Researcher: The target is tRNA pseudouridine synthase C: MLEILYQDEWLVAVNKPSGWLVHRSWLDRDEKVVVMQTVRDQIGQHVFTAHRLDRPTSGVLLMGLSSEAGRLLAQQFEQHQIQKRYHAIVRGWLMEEAVLDYPLVEELDKIADKFAREDKGPQPAVTHYRGLATVEMPVATGRYPTTRYGLVELEPKTGRKHQLRRHLAHLRHPIIGDSKHGDLRQNRSGAEHFGLQRLMLHASQLSLTHPFTGEPLTIHAGLDDTWMQALSQFGWRGLLPENERVEFSAPSGQDGEISS

The starting nanobody, numbered sequentially, is: QVQLQESGGGLVQAGGSLRLSCTTSGRINENFMISWFRQAPGEEREFVGAILLISDIAYYADSVKGRFTISRDNAKNTFYLQMNSLKTEDTAVYYCAAKNRGRIAGQPDNPYYWGQGTQVTVSS

Computed backbone of the complex, before any changes:
């Protein structure tokens, strides 16, 4: 059952778990864990896509409750009218605040397109980023005697495929848990020693002008157990107050509210 | 404010064992790491090992792996350094230290709180 973050007569937002597909394609047609179908079944009506999150990324997913609502939201995303805020845990210490303006080339699917070649050159990609905190843990990794991580806030101003993951890799601070763009040795170490068993990228907040009411709307997504444990282990509790769960604020969920 | 007091140091023969204790008081929470350091005369302070309070997972410097073990009393105020197979190179003043782990951007790093140290002398 998905956590609903916001719902009115036109829009619904959920907290997408890491590992869930947003939308089933013909390549994924046997997938059973799909956000769009689960939300539809949960709220009793169709939902319409407006944007996507990568399968391993968690956080705010906003959808329309009609085809018109979905279209209007998609236009706002395409026109860069929606402010997006993510948080990530990265390899190494990244403490600066800067704008990375670095175009990205579309990556072709190797399975689907051996003979057909649609060559698109680099496309504009802009990410604002800010280091929030760092840690040095007494765990050797490779030739280094310790392990260094950073907590980073990210605001993508464009929406290219895997943009945040590719931009952070370009900065030589790949996101921990990234099997495609990351450092496999660091990922294995993070999983083994710190329980970082997923991509440590979370879509924490969306801010937009509501397409029907015209009022400002801000939606926050809470962090999962992996994230909360990471913040605790690294001494970073309190840095993400809109996204952290206060352990005592959820005691009712422990009384057997497990149902399907 | 965190206060730490080491005990259990002394003279021991090479190949022997010794157990150091670190008693803590003050406000220590799950964000803290308790560490052991040592300092031989004329040397810089050297990391020996650490334990995370949230998980009780311990980490060790290569020079002591397999010989030293860090553990915690279930009553939560005492941490131990069990030193086995001691060598004359292990002779030093041993310190326990506590640190809240994370470094926040734009702020000074969190301080270590240090004990006074306890002498360990390993004779041949």
């Amino acid at each position: 059952m998905l956590e609903i973050l916001y719902q009115d007569e036109w829009l619904v937002a959920v907290n997408k778990p890491s590992g869930w597909l947003v939308h089933r394609s013909w390549l994924d047609r046997d997938e059973k864990v799909v956000v769009m179908q689960t939300v539809r079944d949960q709220i009793g009506q169709h939902v319409f896509t407006a944007h996507r999150l990568d399968r391993p990324t968690s956080g705010v997913l906003l959808m329309g409750l009609s085809s018109e609502a979905g279209r209007l939201l998609a236009q706002q995303f395409e026109q860069h009218q929606i402010q997006k805020r993510y948080h990530a845990i990265v390899r190494g210490w990244l403490m600066e605040e800067a704008v990375l303006d670095y175009p990205l080339v579309e990556e072709l699917d190797k399975i689907a397109d051996k003979f057909a070649r649609e060559d698109k050159g680099p496309q504009p990609a802009v990410t604002h980023y800010r280091g929030l905190a760092t840690v040095e843990m007494p765990v050797a990794t490779g030739r280094y005697p310790t392990t260094r991580y950073g907590l980073v806030e990210l605001e993508p101003k464009t929406g290219r495929k895997h943009q945040l993951r590719r931009h952070l890799a370009h900065l030589r601070h790949p996101i921990i848990g990234d099997s495609k763009h990351g450092d496999l040795r660091q990922n294995r170490s993070g999983a083994e020693h710190f329980g970082l068993q997923r991509l440590m990228l979370h879509a924490s907040q969306l801010s937009l002008t509501h397409p029907f009411t015209g009022e400002p709307l801000t939606i926050h997504a809470g962090l999962d157990d992996t994230w909360m444990q990471a913040l605790s282990q690294f001494g970073w509790r309190g840095l993400l107050p809109e996204n952290e769960r206060v352990e005592f604020s959820a005691p009712s969920g422990q009384d057997g509210e497990i149902s399907s | 404010q965190v206060q730490l007091q080491e005990s259990g140091g002394g003279l021991v023969q090479a190949g022997g064992s010794l157990r150091l204790s670190c008693t803590t008081s003050g406000r220590i929470n799950e964000n803290f790491m308790i560490s052991w350091f040592r300092q031989a005369p004329g040397e810089e302070r050297e990391f020996v090992g650490a334990i995370l309070l949230i998980s009780d997972i311990a980490y060790y410097a290569d020079s002591v792996k397999g010989r030293f073990t860090i553990s915690r009393d279930n009553a939560k105020n005492t941490f131990y350094l069990q030193m086995n197979s001691l060598k004359t190179e292990d002779t030093a003043v041993y310190y326990c230290a506590a640190k809240n782990r994370g470094r926040i951007a734009g702020q000074p790093d969190n301080p270590y709180y240090w004990g006074q140290g306890t002498q360990v002398t390993v004779s041949s």

Modeller: All structures and binding effects here are computed by a structure prediction model, so they are plausible estimates rather than measurements.

Researcher: The binder's Asp109, in CDR3, has no lasting contact with the target. How does predicted affinity change with D109E?

Modeller: It falls, so the starting design remains the running best. The mutant has no reliably modelled binding position. Glutamate keeps the charge and is only a little longer, and the contacts don't explain the loss.

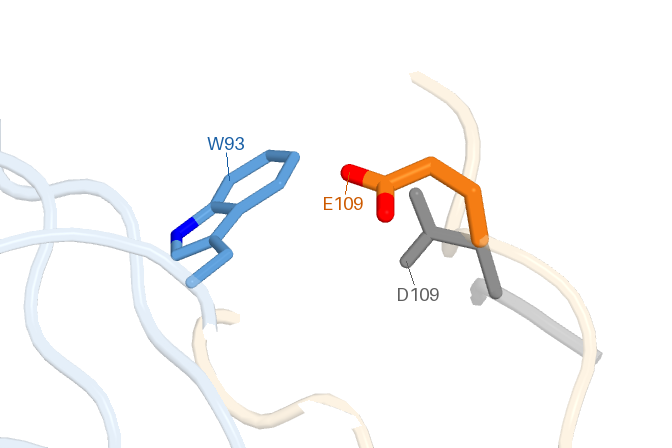
D109E is shown with target Trp93, with the old side chain gray, the new one orange and the target's residues blue. In every panel, a dashed line is a polar contact in that particular model; some don't hold up in repeat predictions, and the text doesn't count them.

Researcher: Ile57, in CDR2, also lacks a stable contact. Does the I57K mutant hold onto the target as well as before?

Modeller: Yes, and it is predicted to hold better, making it the running best. Lys57 hydrogen-bonds to the backbone of target His193. Its long, amine-tipped side chain probably supplies a polar link that isoleucine cannot.

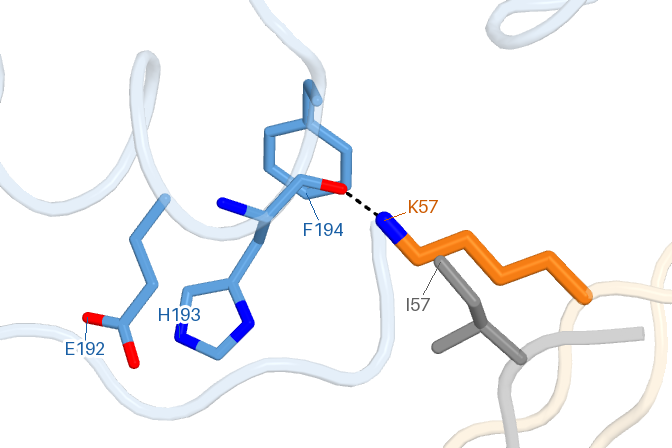
I57K is shown with target Glu192, His193 and Phe194.

Researcher: Tyr59, in CDR2, rests against target Met137, Pro138, Val139 and Phe194. Arg103, in CDR3, touches target Met95 and shares a backbone hydrogen bond with Thr134. How would Y59F with R103P change engagement?

Modeller: The pair greatly weakens predicted engagement and is dropped. No dependable binding arrangement emerges. Proline lacks a backbone NH and could disrupt the pairing with Thr134, while phenylalanine removes tyrosine's hydroxyl. Either or both could be responsible.

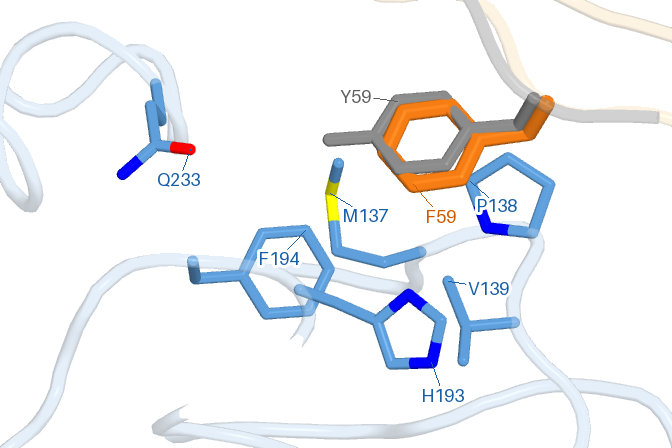
Y59F is shown with target Met137, Pro138, Val139 and Phe194.

Researcher: Consider S55N, at a CDR2 serine with no consistent target contact. Does it raise, lower or preserve binding?

Modeller: It roughly preserves predicted binding and is not kept. The binder shifts, and Asn55 meets target Ser252 and forms a backbone hydrogen bond with Gly253. These lie near the target's C-terminus, where flexibility may limit their value.

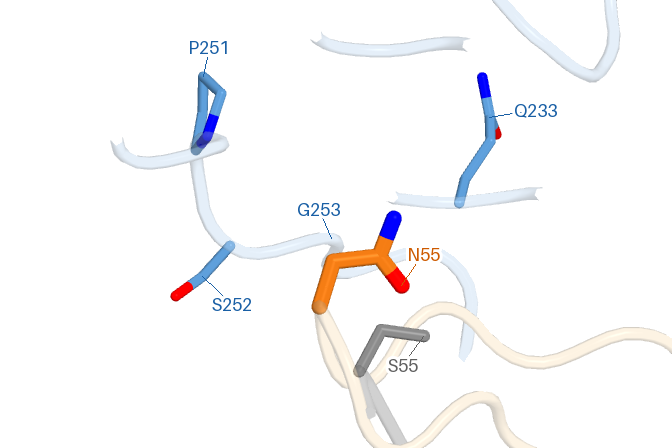
S55N is shown with target Gln233, Ser252 and Gly253.

Researcher: Gly102, in CDR3, only grazes target Thr134, Phe234, Gly235 and Trp236. Is binding up, down or flat with G102V?

Modeller: Sharply up in the prediction, so G102V joins I57K in the running best. Val102 sits against target Gly235, and the binder repositions. Its Leu52 gains contact with target Pro138, while its Arg101 gains contact with Val135 and a backbone hydrogen bond with Glu136. Binder Ile54 and Arg101 both lose their links to target Ser232. Valine probably fills space beside Gly235 and may also steady the loop.

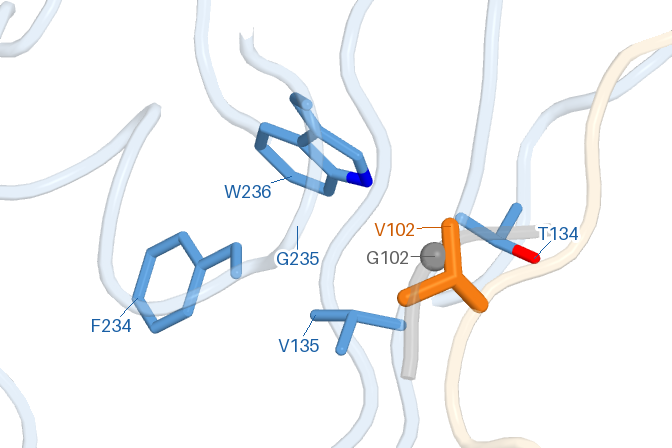
G102V is shown with target Thr134, Phe234, Gly235 and Trp236.

Researcher: Ile104, in CDR3, lies against target Leu239. What happens to predicted affinity with I104F?

Modeller: It holds about steady, and Ile104 stays. In a shifted complex, Phe104 touches target Ala133 as well as Leu239. This nonpolar patch seems to accept either side chain without rewarding extra bulk.

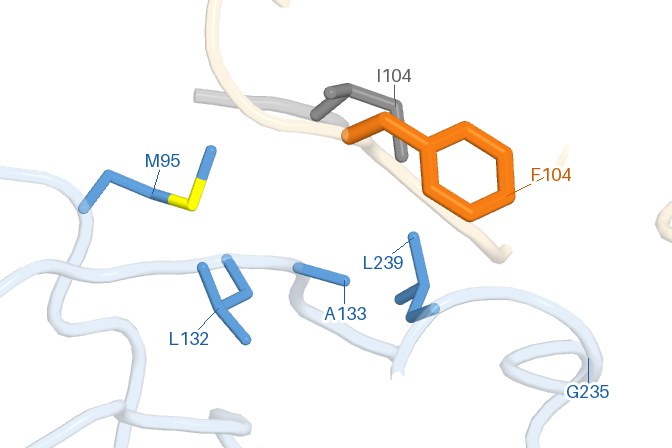
I104F is shown with target Ala133 and Leu239.

Researcher: Met33, in CDR1, contacts target Pro138. Does the M33R mutant hold on as well as the running best?

Modeller: No, it is predicted to hold far less well, so Met33 stays. The mutant cannot be placed on the target with confidence. Methionine suits proline's nonpolar ring, whereas arginine probably brings a charge that is costly to bury there.

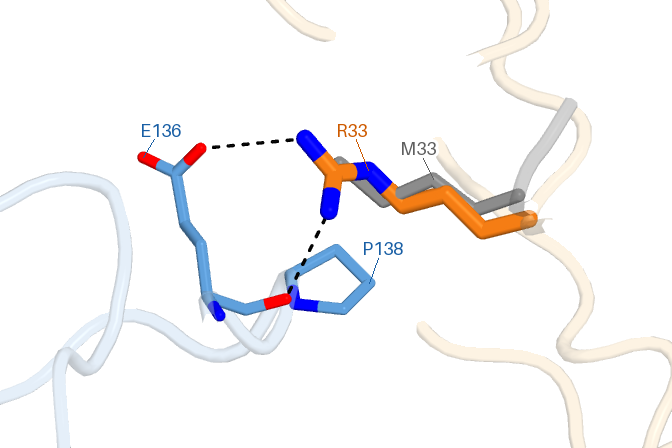
M33R is shown with target Glu136 and Pro138.

Researcher: In CDR3, Ala105 touches target Leu132 and shares a backbone hydrogen bond with it, while Gln107 has no regular target partner. How would A105P with Q107F change engagement?

Modeller: Modelled engagement is essentially unchanged, and the pair is set aside. Pro105 loses the hydrogen bond but touches target Met95 as well as Leu132, and Phe107 finds no lasting contact. The binder moves, with its Ile104 trading target Leu239 for Ala133. New packing may offset the lost bond, though neither mutation is isolated here.

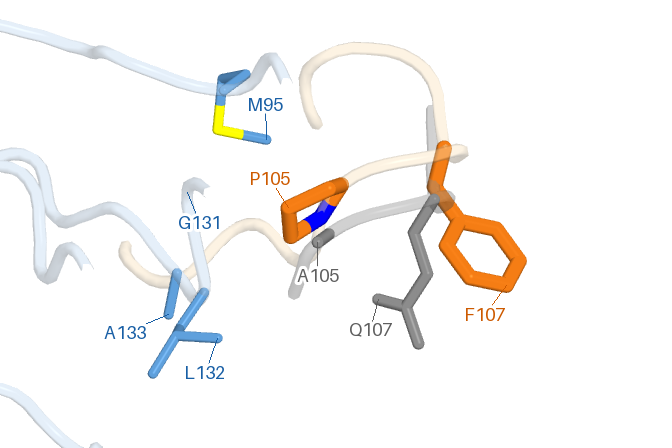
A105P and Q107F are shown with target Met95, Leu132 and Ala133.

Researcher: Consider A105R, replacing that same alanine beside target Leu132. Does it raise, lower or preserve binding?

Modeller: It more or less preserves computed binding, so the running best stands. Arg105 keeps alanine's interactions, hydrogen-bonds to the backbones of target Met95 and Gly131, and forms a salt bridge with Glu97. It also presses against target Arg130, whose like charge may cancel those gains.

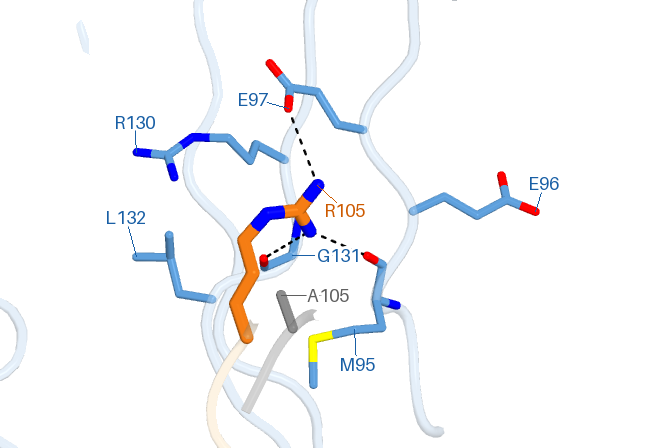
A105R is shown with target Met95, Glu97, Arg130, Gly131 and Leu132.

Researcher: In CDR3, Arg101 contacts target Val135 and Met137 and hydrogen-bonds to the backbones of Glu136 and Gln233. Binder Gly106 just brushes target Met95. Up, down or flat for R101Y with G106S?

Modeller: Predicted binding is far down, and neither mutation is kept. Tyr101 touches target Val135 and Phe234 but loses the hydrogen bonds and the Met137 contact, while Ser106 still only brushes Met95. Losing arginine's network is the likelier cause, although replacing glycine could also strain the loop.

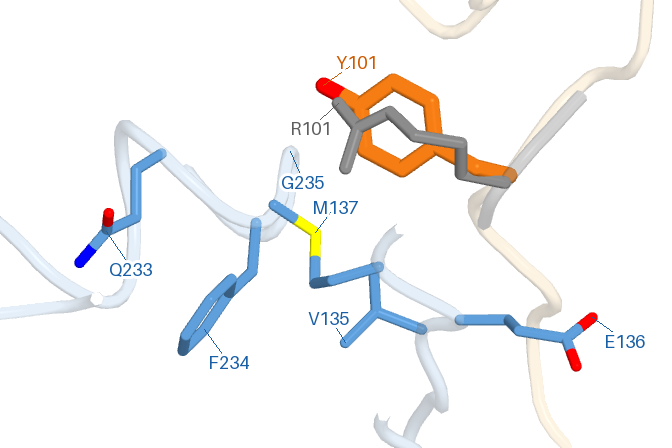
R101Y is shown with target Val135, Glu136, Met137, Gln233 and Phe234.

Researcher: Ile54, in CDR2, now only skims target Ser232 and Gln233. How does predicted affinity respond to I54Y?

Modeller: It stays about level, so Ile54 remains. Tyr54 settles against both residues, but the binder shifts and its Arg101 loses contact with target Val135. The gain and loss may balance.

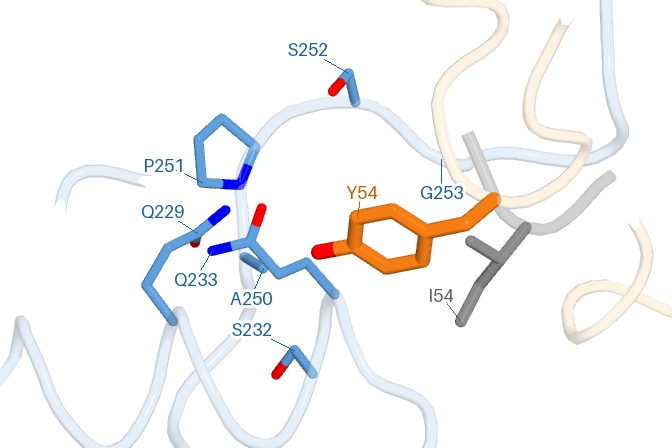
I54Y is shown with target Ser232 and Gln233.

Researcher: Binder Ser55 still has no stable contact, and Ala105 still touches and hydrogen-bonds to target Leu132. Does a mutant combining S55N and A105P hold on as well?

Modeller: Yes, and better according to the prediction, so it becomes the running best. Pro105 gives up the hydrogen bond and rests against target Met95 and Leu132. Asn55 lightly touches target Gln233, which binder Ile54 now packs against. Proline may stiffen CDR3 while CDR2 settles closer, but neither mutation earns the credit alone: S55N made little difference before G102V was present, as did A105P alongside Q107F.

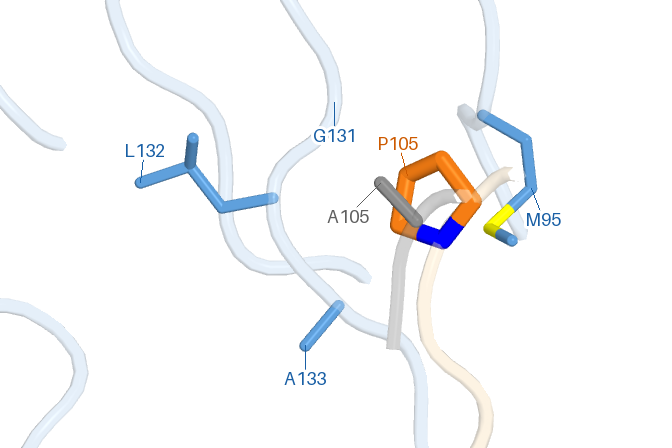
A105P is shown with target Met95, Gly131, Leu132 and Ala133.

Researcher: With binder Ile54 now against target Gln233, how would I54S change engagement?

Modeller: It weakens predicted engagement and is dropped. Ser54 makes no persistent contact, and binder Leu52 loses its contact with target Met137. Since tyrosine is tolerated, this position probably needs enough bulk to reach the target's helix.

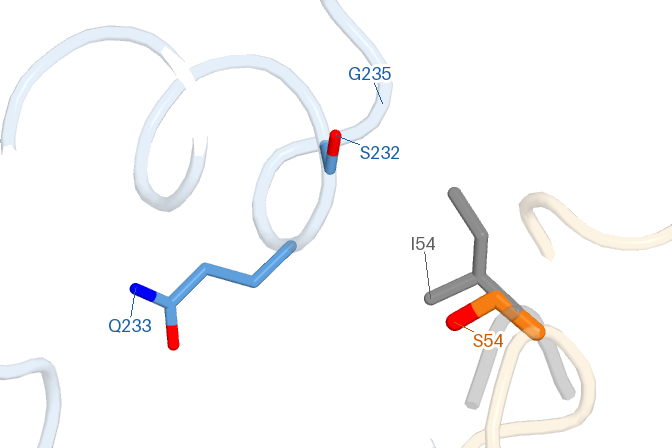
I54S is shown with target Ser232, Gln233 and Gly235.

Researcher: Consider R103I, where the binder's arginine touches target Met95 and pairs with the backbone of Thr134. Does it raise, lower or preserve binding?

Modeller: It lowers predicted binding, so Arg103 stays. Ile103 keeps those interactions, touches target Trp93 and adds hydrogen bonding from its backbone to Thr134. The contacts therefore don't explain the decline.

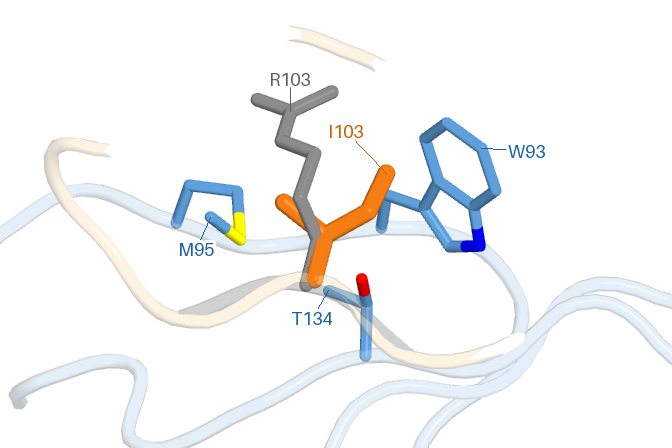
R103I is shown with target Trp93, Met95 and Thr134.

Researcher: Which design is best overall?

Modeller: The one carrying S55N, I57K, G102V and A105P, which is predicted to bind far better than the start: QVQLQESGGGLVQAGGSLRLSCTTSGRINENFMISWFRQAPGEEREFVGAILLINDKAYYADSVKGRFTISRDNAKNTFYLQMNSLKTEDTAVYYCAAKNRVRIPGQPDNPYYWGQGTQVTVSS

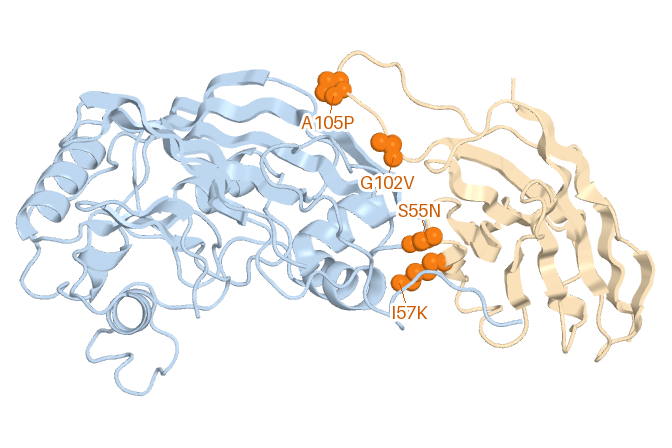
The final complex has the target in pale blue and the binder in pale orange, with side chains that differ from the start as orange spheres.

Researcher: What does this target want from a binder?

Modeller: The predictions favor nonpolar and aromatic side chains around target Pro138, supplied by binder Met33, Phe47, Ala50, Leu52 and Tyr59. In CDR2, they also favor a sizeable residue at 54 against target Gln233 and lysine at 57 reaching the His193 backbone.

In CDR3, they favor arginines at 101 and 103, whose backbones pair with target Glu136 and Thr134, with valine between them against Gly235. Binder Lys99 forms a salt bridge with target Glu136, though no mutant tests it. Position 104 accepts isoleucine or phenylalanine, and proline at 105 helps in combination with asparagine at 55.

The predictions argue against arginine at 33, serine at 54, isoleucine at 103 and glutamate at 109, and against the pairs Y59F with R103P and R101Y with G106S. Extra contacts alone do not ensure better predicted binding, so judge each mutation by what happens across the whole interface.